# Tuning a minibinder against 7,8-dihydroneopterin aldolase

The starting design is an 86-residue helical minibinder that lays its second and fourth helices against helices and loops of its target, 7,8-dihydroneopterin aldolase. All structures and changes in binding described here are predictions, and none has been measured.

Target sequence: MGMIRINNLRFHTFNGVLPEERRNGQQLGLDIAIKYPIETKVQHDDVHETINYAAVRNVVDEFVTTHSYKLIESLANHLLQTLLTSFPAADAINIKIRKYSVPMPGIFDDVEIEVEGTPNGK

Starting design: MSNEEKAREFMGGDFDIFLEVFRKLSRFFLPELSEEEIEEVLEEVLAEFVEAVERGRVPPDNGLNYLTTIAFFKIFEVREELRRRQ

The two are predicted to dock like this:
């Protein structure tokens, strides 16, 4: 069993609870991990035998740029469902979304939300 | 047999999963195309898939991903063509 990862994919988005967040936008970082049996499915060096990470990136790009939510949890849930239905050959999909500009006191790098699902197991 | 019938015979129940994926991707990436134009895209995808099946290039246990990958490439090709017309 293998993993296909797109690490730290960056977007400037207009999501957020606060009006100034929606007006000014903010930077998000995304990690996408796709569980796939690479060792048994990719036998002929053929792009059609794997889950194409460029196609995954294109779905993520289109989704994030055409949808906005108040909560990054909502973005994560809807993106997860979109990826699960778009790539039914995946055994599982994991999404991490990081918010770097959080308006709360403290010293930290980011707030991160993680969601995971399977095509049939949820 | 039509390409759709040949693809369905090869894939069994996975063909209906593919059709759901194709419909979702087409609405998502090609929202400006008519239903008739989307059907033409689907026929081109199926024709390429059936040719690959007949040449023995499609592993029987990976048909869904193979067909979905053909669809992604075709949909992105059409999307890029539409962008050039703007």
């Amino acid at each position: 069993m293998g993993m296909i990862r797109i690490n730290n994919l960056r977007f400037h988005t207009f999501n957020g609870v606060l009006p100034e967040e929606r007006r000014n936008g903010q930077q998000l970082g995304l990690d996408i991990a796709i569980k796939y049996p690479i060792e048994t499915k990719v036998q002929h060096d053929d792009v059609h035998e794997t889950i194409n990470y460029a196609a995954v990136r294109n779905v993520v790009d289109e989704f994030v740029t055409t949808h906005s939510y108040k909560l990054i949890e909502s973005l994560a849930n809807h993106l997860l469902q979109t990826l699960l239905t778009s790539f039914p050959a995946a055994d599982a999909i994991n999404i991490k979304i990081r918010k770097y500009s959080v308006p709360m006191p403290g010293i930290f790098d980011d707030v991160e939300i993680e969601v995971e699902g399977t095509p049939n197991g949820k | 047999m039509s390409n759709e019938e040949k693809a369905r015979e090869f894939m069994g129940g996975d063909f209906d999963i593919f059709l759901e994926v194709f419909r979702k991707l087409s609405r998502f990436f090609l929202p400006e195309l008519s239903e008739e134009e989307i059907e033409e895209v689907l026929e081109e995808v199926l024709a390429e898939f059936v040719e690959a099946v007949e040449r023995g290039r499609v592993p029987p246990d990976n048909g869904l991903n193979y067909l979905t990958t053909i669809a992604f490439f075709k949909i992105f090709e059409v999307r890029e063509e539409l962008r050039r017309r703007q």

Along binder helix 2, I17, V21 and K24 cover the target stretch from T82 to P88, while F28 and F29 rest on the target helix bearing N58, V59, E62 and F63. Binder helix 4 meets that same helix through F72, F76 and R79, and reaches target V47 and H48 through N65, Y66, T69 and F73. In the loop before helix 4, binder D61 pairs with target K41, and binder N62 hydrogen-bonds to target Y36 and E49.

1. The change R79N, in helix 4, leaves predicted binding about where it was. Binder R79 forms a salt bridge with target E62, whereas the shorter, neutral asparagine finds no lasting partner. Elsewhere, binder N62 settles against target K41. The salt bridge appears dispensable, as exposed ion pairs competing with water often are. The starting design remains the best design so far.

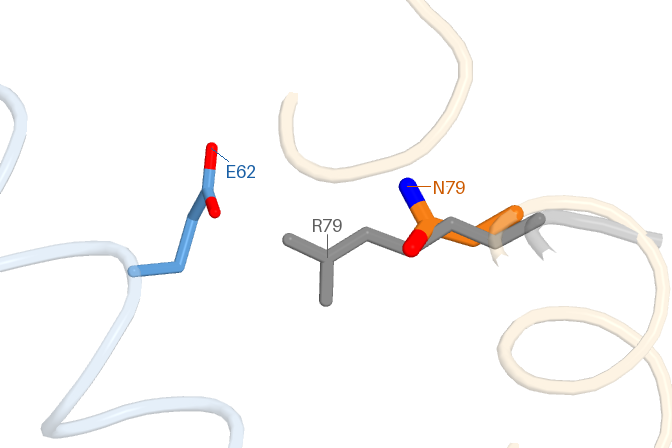
R79N beside target E62, with the old side chain in gray, the new one in orange and target residues in blue. These views use one predicted model apiece and draw its polar contacts as dashes; the description keeps to bonds found in a majority of the models.

2. With Y66Q+T69A in helix 4, the design is far less likely to bind, by the model. Both original side chains lie against target H48, and without them the binder cannot be placed reliably. Removing an aromatic ring and shortening its neighbor may leave the histidine poorly covered, though the two effects cannot be separated.

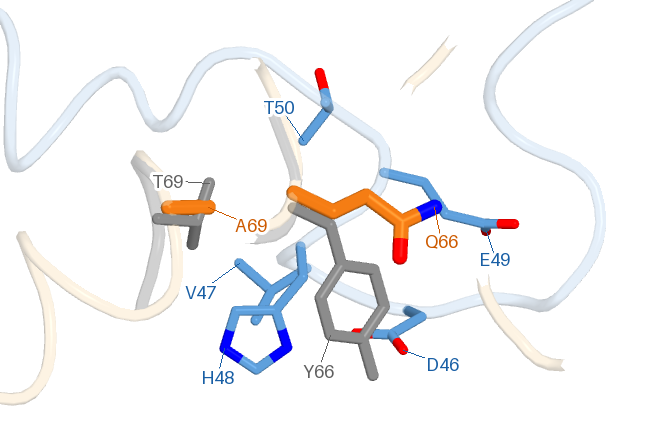
Y66Q+T69A near target D46, V47, H48, E49 and T50.

3. F29H, in helix 2, makes a much poorer predicted binder. Phenylalanine spans target N58, V59 and E62, but histidine keeps only E62, and binder K24 also loses touch with target T82. The smaller, more polar ring is probably a poor cover for the nonpolar surface around the valine.

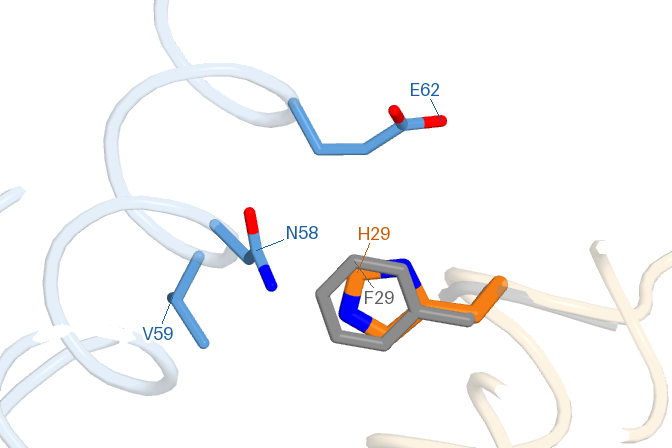
F29H with target N58, V59 and E62.

4. F28M+P31K comes out ahead in the prediction. In helix 2, methionine retains the phenylalanine's contacts with target V59 and E62 but gives up F63. In the following loop, lysine forms a salt bridge with target E62, where proline had no consistent contact. The new charge pair, the more adaptable methionine or a freer loop backbone could each contribute. Both changes are carried forward.

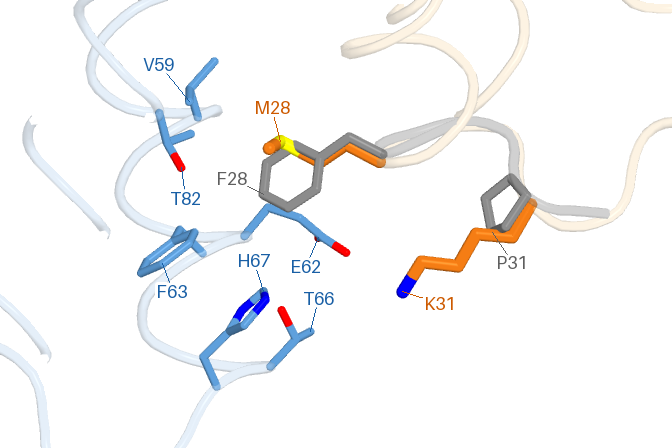
F28M+P31K among target V59, E62, F63, T66, H67 and T82.

5. On adding K24Q in helix 2, the modelled interface improves. Like lysine, glutamine lies along target T82 and T85, but it also hydrogen-bonds to target S86 and the backbone of T82. Nearby, binder M28 now reaches target F63 and T82. A neutral amide plausibly suits this uncharged, hydroxyl-rich patch better than a positive charge does. Q24 joins the best design so far.

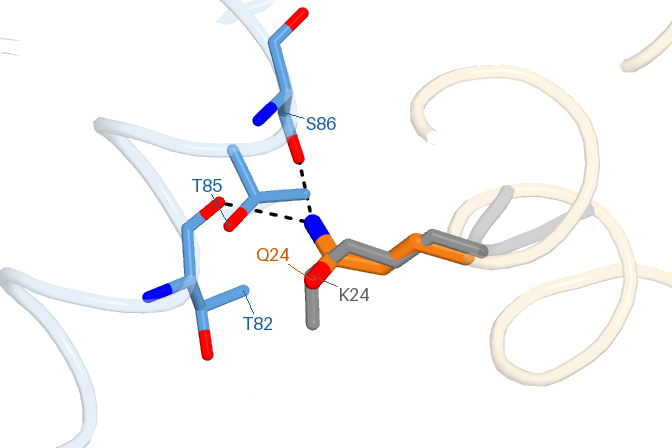
K24Q facing target T82, T85 and S86.

6. The design with L25Q+N65Y falls far behind in the prediction. Binder L25, in helix 2, only grazes target V59 and S86. Binder N65, in helix 4, hydrogen-bonds to the backbone of target H48 and T50 and touches A89. After the changes, no dependable bound arrangement emerges. A bulky tyrosine is unlikely to reproduce the amide's backbone bonds, and glutamine may disturb the nonpolar packing of the leucine, so either could be responsible.

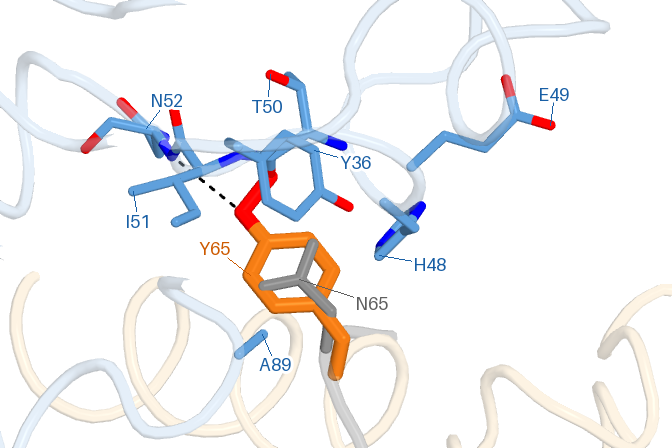
N65Y surrounded by target Y36, H48 through N52, and A89.

7. T69Q+F73N, in helix 4, makes no appreciable difference to predicted binding. Glutamine maintains the threonine's contact with target H48. Asparagine gives up the phenylalanine's contact with target V47 and just brushes H48 and N52. Meanwhile, binder N65 and Y66 gain hydrogen bonds to target Y36 and D46, respectively, and binder N62 meets target K41. These gains may offset the lost nonpolar contact. Neither change is kept.

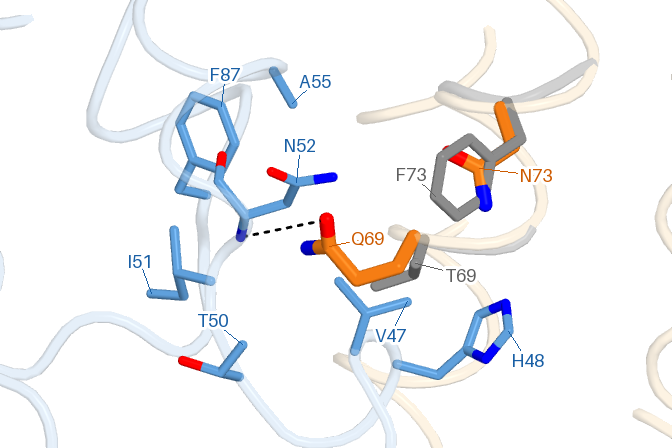
T69Q+F73N with nearby target residues, including V47, H48 and N52.

8. With F76L in helix 4, the modelled interface deteriorates. Phenylalanine covers target A55 and N58, whereas leucine reaches only N58, and binder M28 slips away from target T82. Since both side chains are hydrophobic, the size and flat shape of the ring seem to matter. F76 stays.

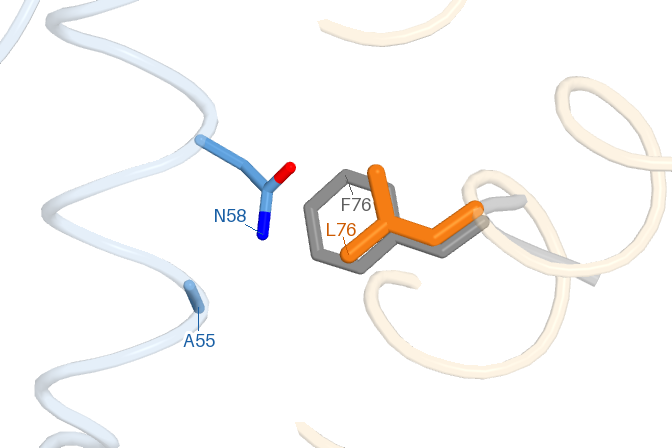
F76L next to target A55 and N58.

9. E20R, in helix 2, comes out level with the best design so far in the prediction. Glutamate rests against target T85, while arginine makes only glancing contact with it. Tolerance of a full charge reversal suggests a peripheral position where charge counts for little. E20 is retained.

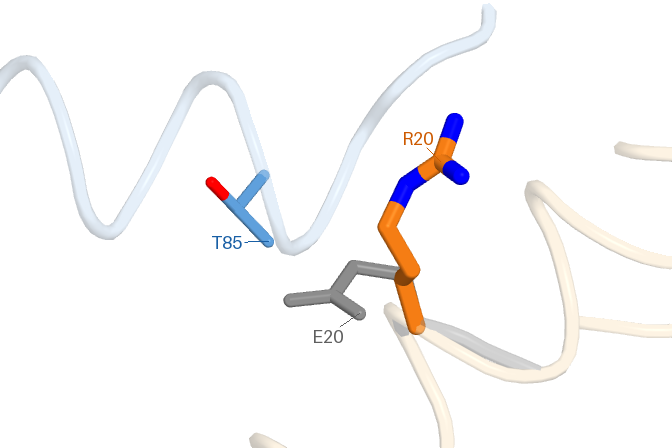
E20R alongside target T85.

10. D61P+R79K yields a poorer predicted binder. In the binder loop, D61 holds target K41 by a salt bridge and a backbone hydrogen bond. Proline, with neither a charge nor a backbone NH, scarcely meets it. In helix 4, lysine fails to preserve the arginine's salt bridge with target E62. Binder N62 also loses its hydrogen bonds to target Y36 and E49, and binder F72 leaves target V59, although binder T69 gains target V47. Because R79N was tolerated, the loop change is the likelier cause.

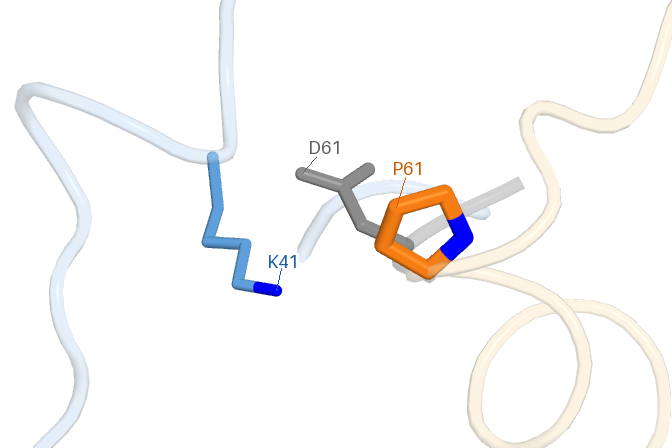
D61P opposite target K41.

11. Q24M+F76N leaves the design less likely to bind, by the model. In helix 2, methionine touches target T85 and S86 but lacks the glutamine's hydrogen bonds, and binder M28 loses target F63 and T82. In helix 4, asparagine loses target A55 and hardly reaches N58. The outcome agrees with F76L in suggesting a need for the ring, but the share due to Q24M is unknown.

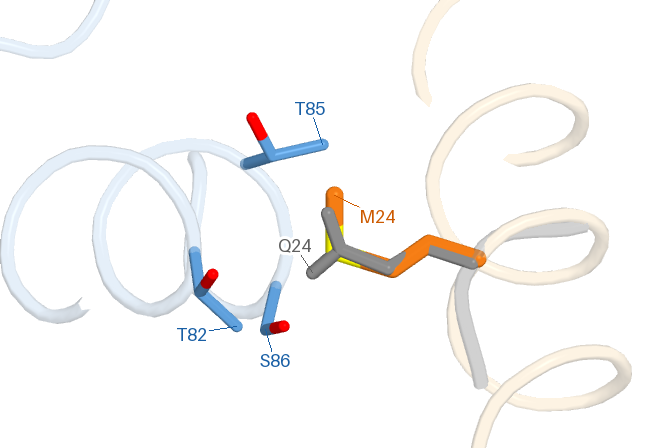
Q24M with target T82, T85 and S86.

12. Predicted binding is essentially unchanged by R83K. At this position near the end of helix 4, neither arginine nor lysine makes a persistent contact with the target. The exchange also preserves the charge, so the interface presumably has little to respond to. The change is not adopted.

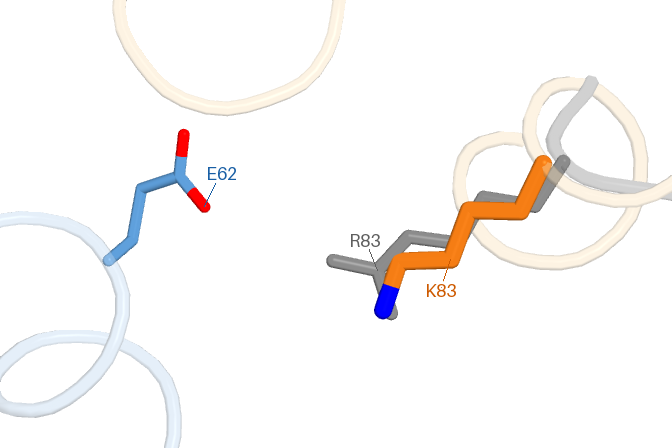
R83K shown with target E62.

13. F29W+F72Y comes out neither ahead nor behind in the prediction. In helix 2, tryptophan preserves the contacts with target N58, V59 and E62 and adds a hydrogen bond to E62. In helix 4, tyrosine stays on target A55 but trades V59 and F87 for a hydrogen bond to N58. Binder M28 loses target F63 and T82, and binder F76 loses target A55. New polar bonds may roughly balance lost packing, and the pair is set aside.

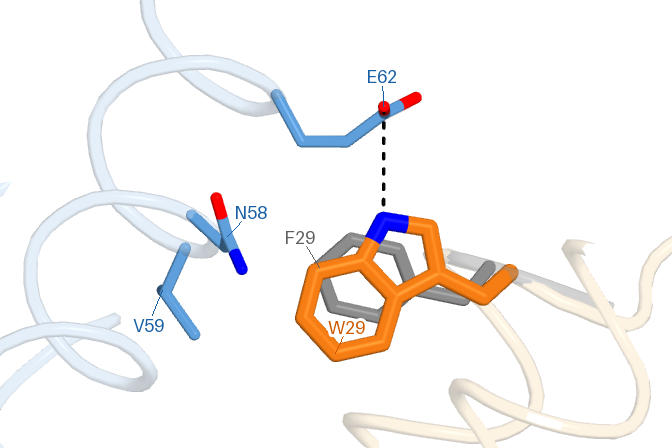
F29W against target N58, V59 and E62.

14. With F29D+R79G, the modelled interface deteriorates sharply. The changes remove the helix 2 ring covering target N58, V59 and E62 and the helix 4 salt bridge to E62, and the binder's placement becomes uncertain. Aspartate would bring a negative charge close to that glutamate, while glycine may loosen the helix. Given the outcomes of F29H and R79N, the loss of F29 probably weighs more.

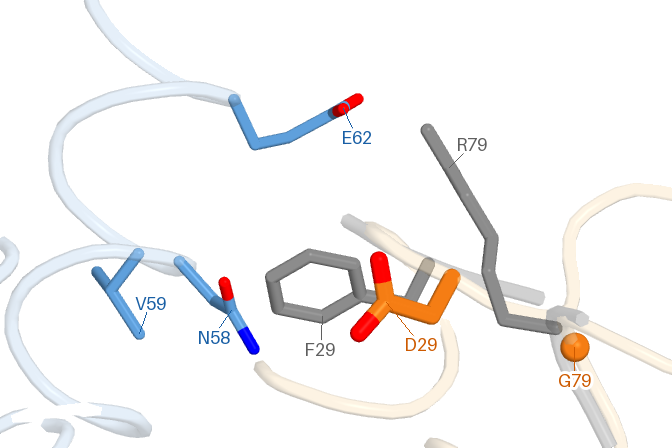
F29D+R79G near target N58, V59 and E62.

15. V21A+F72Y gives a better predicted binder. In helix 2, alanine touches target S86 and P88 as valine did. In helix 4, tyrosine again keeps target A55 and exchanges V59 and F87 for a hydrogen bond to N58. Binder N62 gains contact with target K41, yet binder Q24 loses its hydrogen bonds and binder F76 loses target A55. These contacts do not readily explain the gain. F72Y brought no net benefit alongside F29W, so its partner seems to matter, but neither change is tested alone. Both are carried forward.

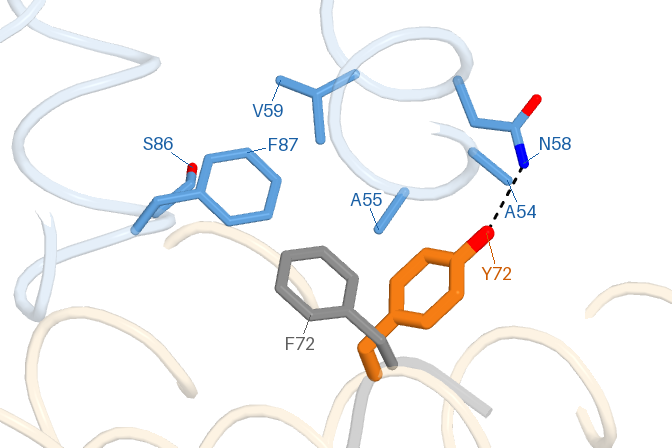
F72Y among target A54, A55, N58, V59, S86 and F87.

16. T68F+Y72M, in helix 4, comes out far behind the best design so far in the prediction. Threonine only skims target S86 and P88, whereas phenylalanine presses against S86 and F87. Methionine keeps target A55 but loses the tyrosine's hydrogen bond to N58. Binder Q24 regains its hydrogen bonds and binder T69 meets target V47, so added contacts are no guarantee of a better prediction. The new ring may crowd the interface, or position 72 may need an aromatic side chain.

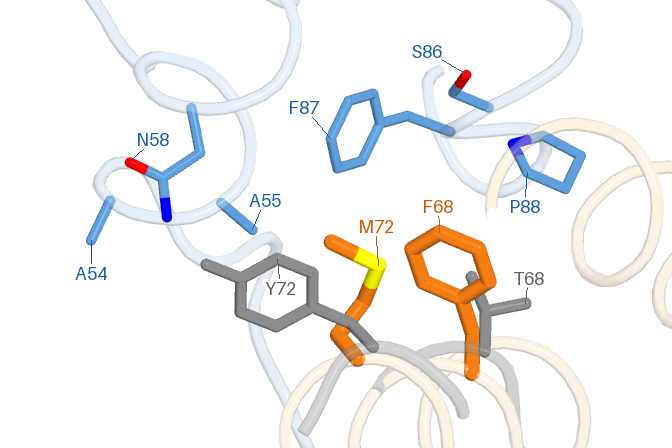
T68F+Y72M with target A54, A55, N58, S86, F87 and P88.

The best design overall is design 15, which carries V21A+K24Q+F28M+P31K+F72Y. It is a far better predicted binder than the starting design, and its interface is modelled with confidence.

Final design: MSNEEKAREFMGGDFDIFLEAFRQLSRMFLKELSEEEIEEVLEEVLAEFVEAVERGRVPPDNGLNYLTTIAYFKIFEVREELRRRQ

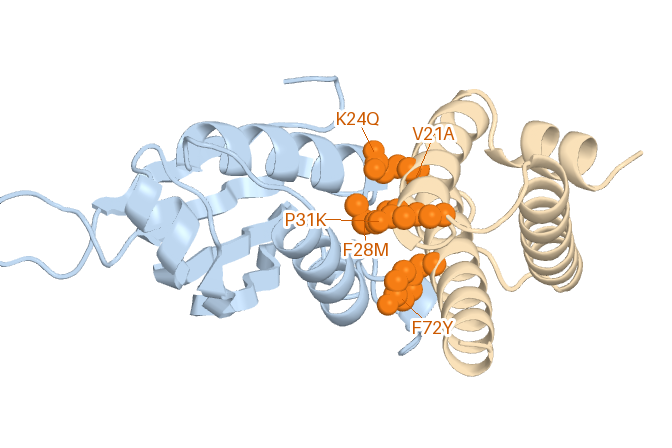
The final complex, with the target in pale blue, the binder in pale orange and the side chains that differ from the start as orange spheres.

Against this target, the predictions favor large aromatic side chains over the target helix running from A55 to E62. Phenylalanine serves at binder positions 29 and 76, and phenylalanine or tyrosine at 72, with tryptophan tolerated at 29 in the pairing tried. Beside them, binder M28 and K31 are favored as a pair, supplying flexible nonpolar packing and a positive partner for target E62. Facing target T82 to P88, neutral glutamine is preferred to lysine at binder position 24, and a small alanine at 21 does well together with Y72.

Around target K41 and H48, the predictions favor keeping binder D61, N62 and N65 for their polar bonds and Y66 for its ring, although this evidence comes from paired changes and the contacts they disturb. Binder positions 20, 79 and 83 appear more forgiving, as do 69 and 73 when changed together to amides. The clearest things to avoid are smaller or more polar replacements for binder F29 and F76. Proline at binder position 61 and bulky rings at 65 or 68 are also suspect, each having appeared only in a pair that lowered predicted binding.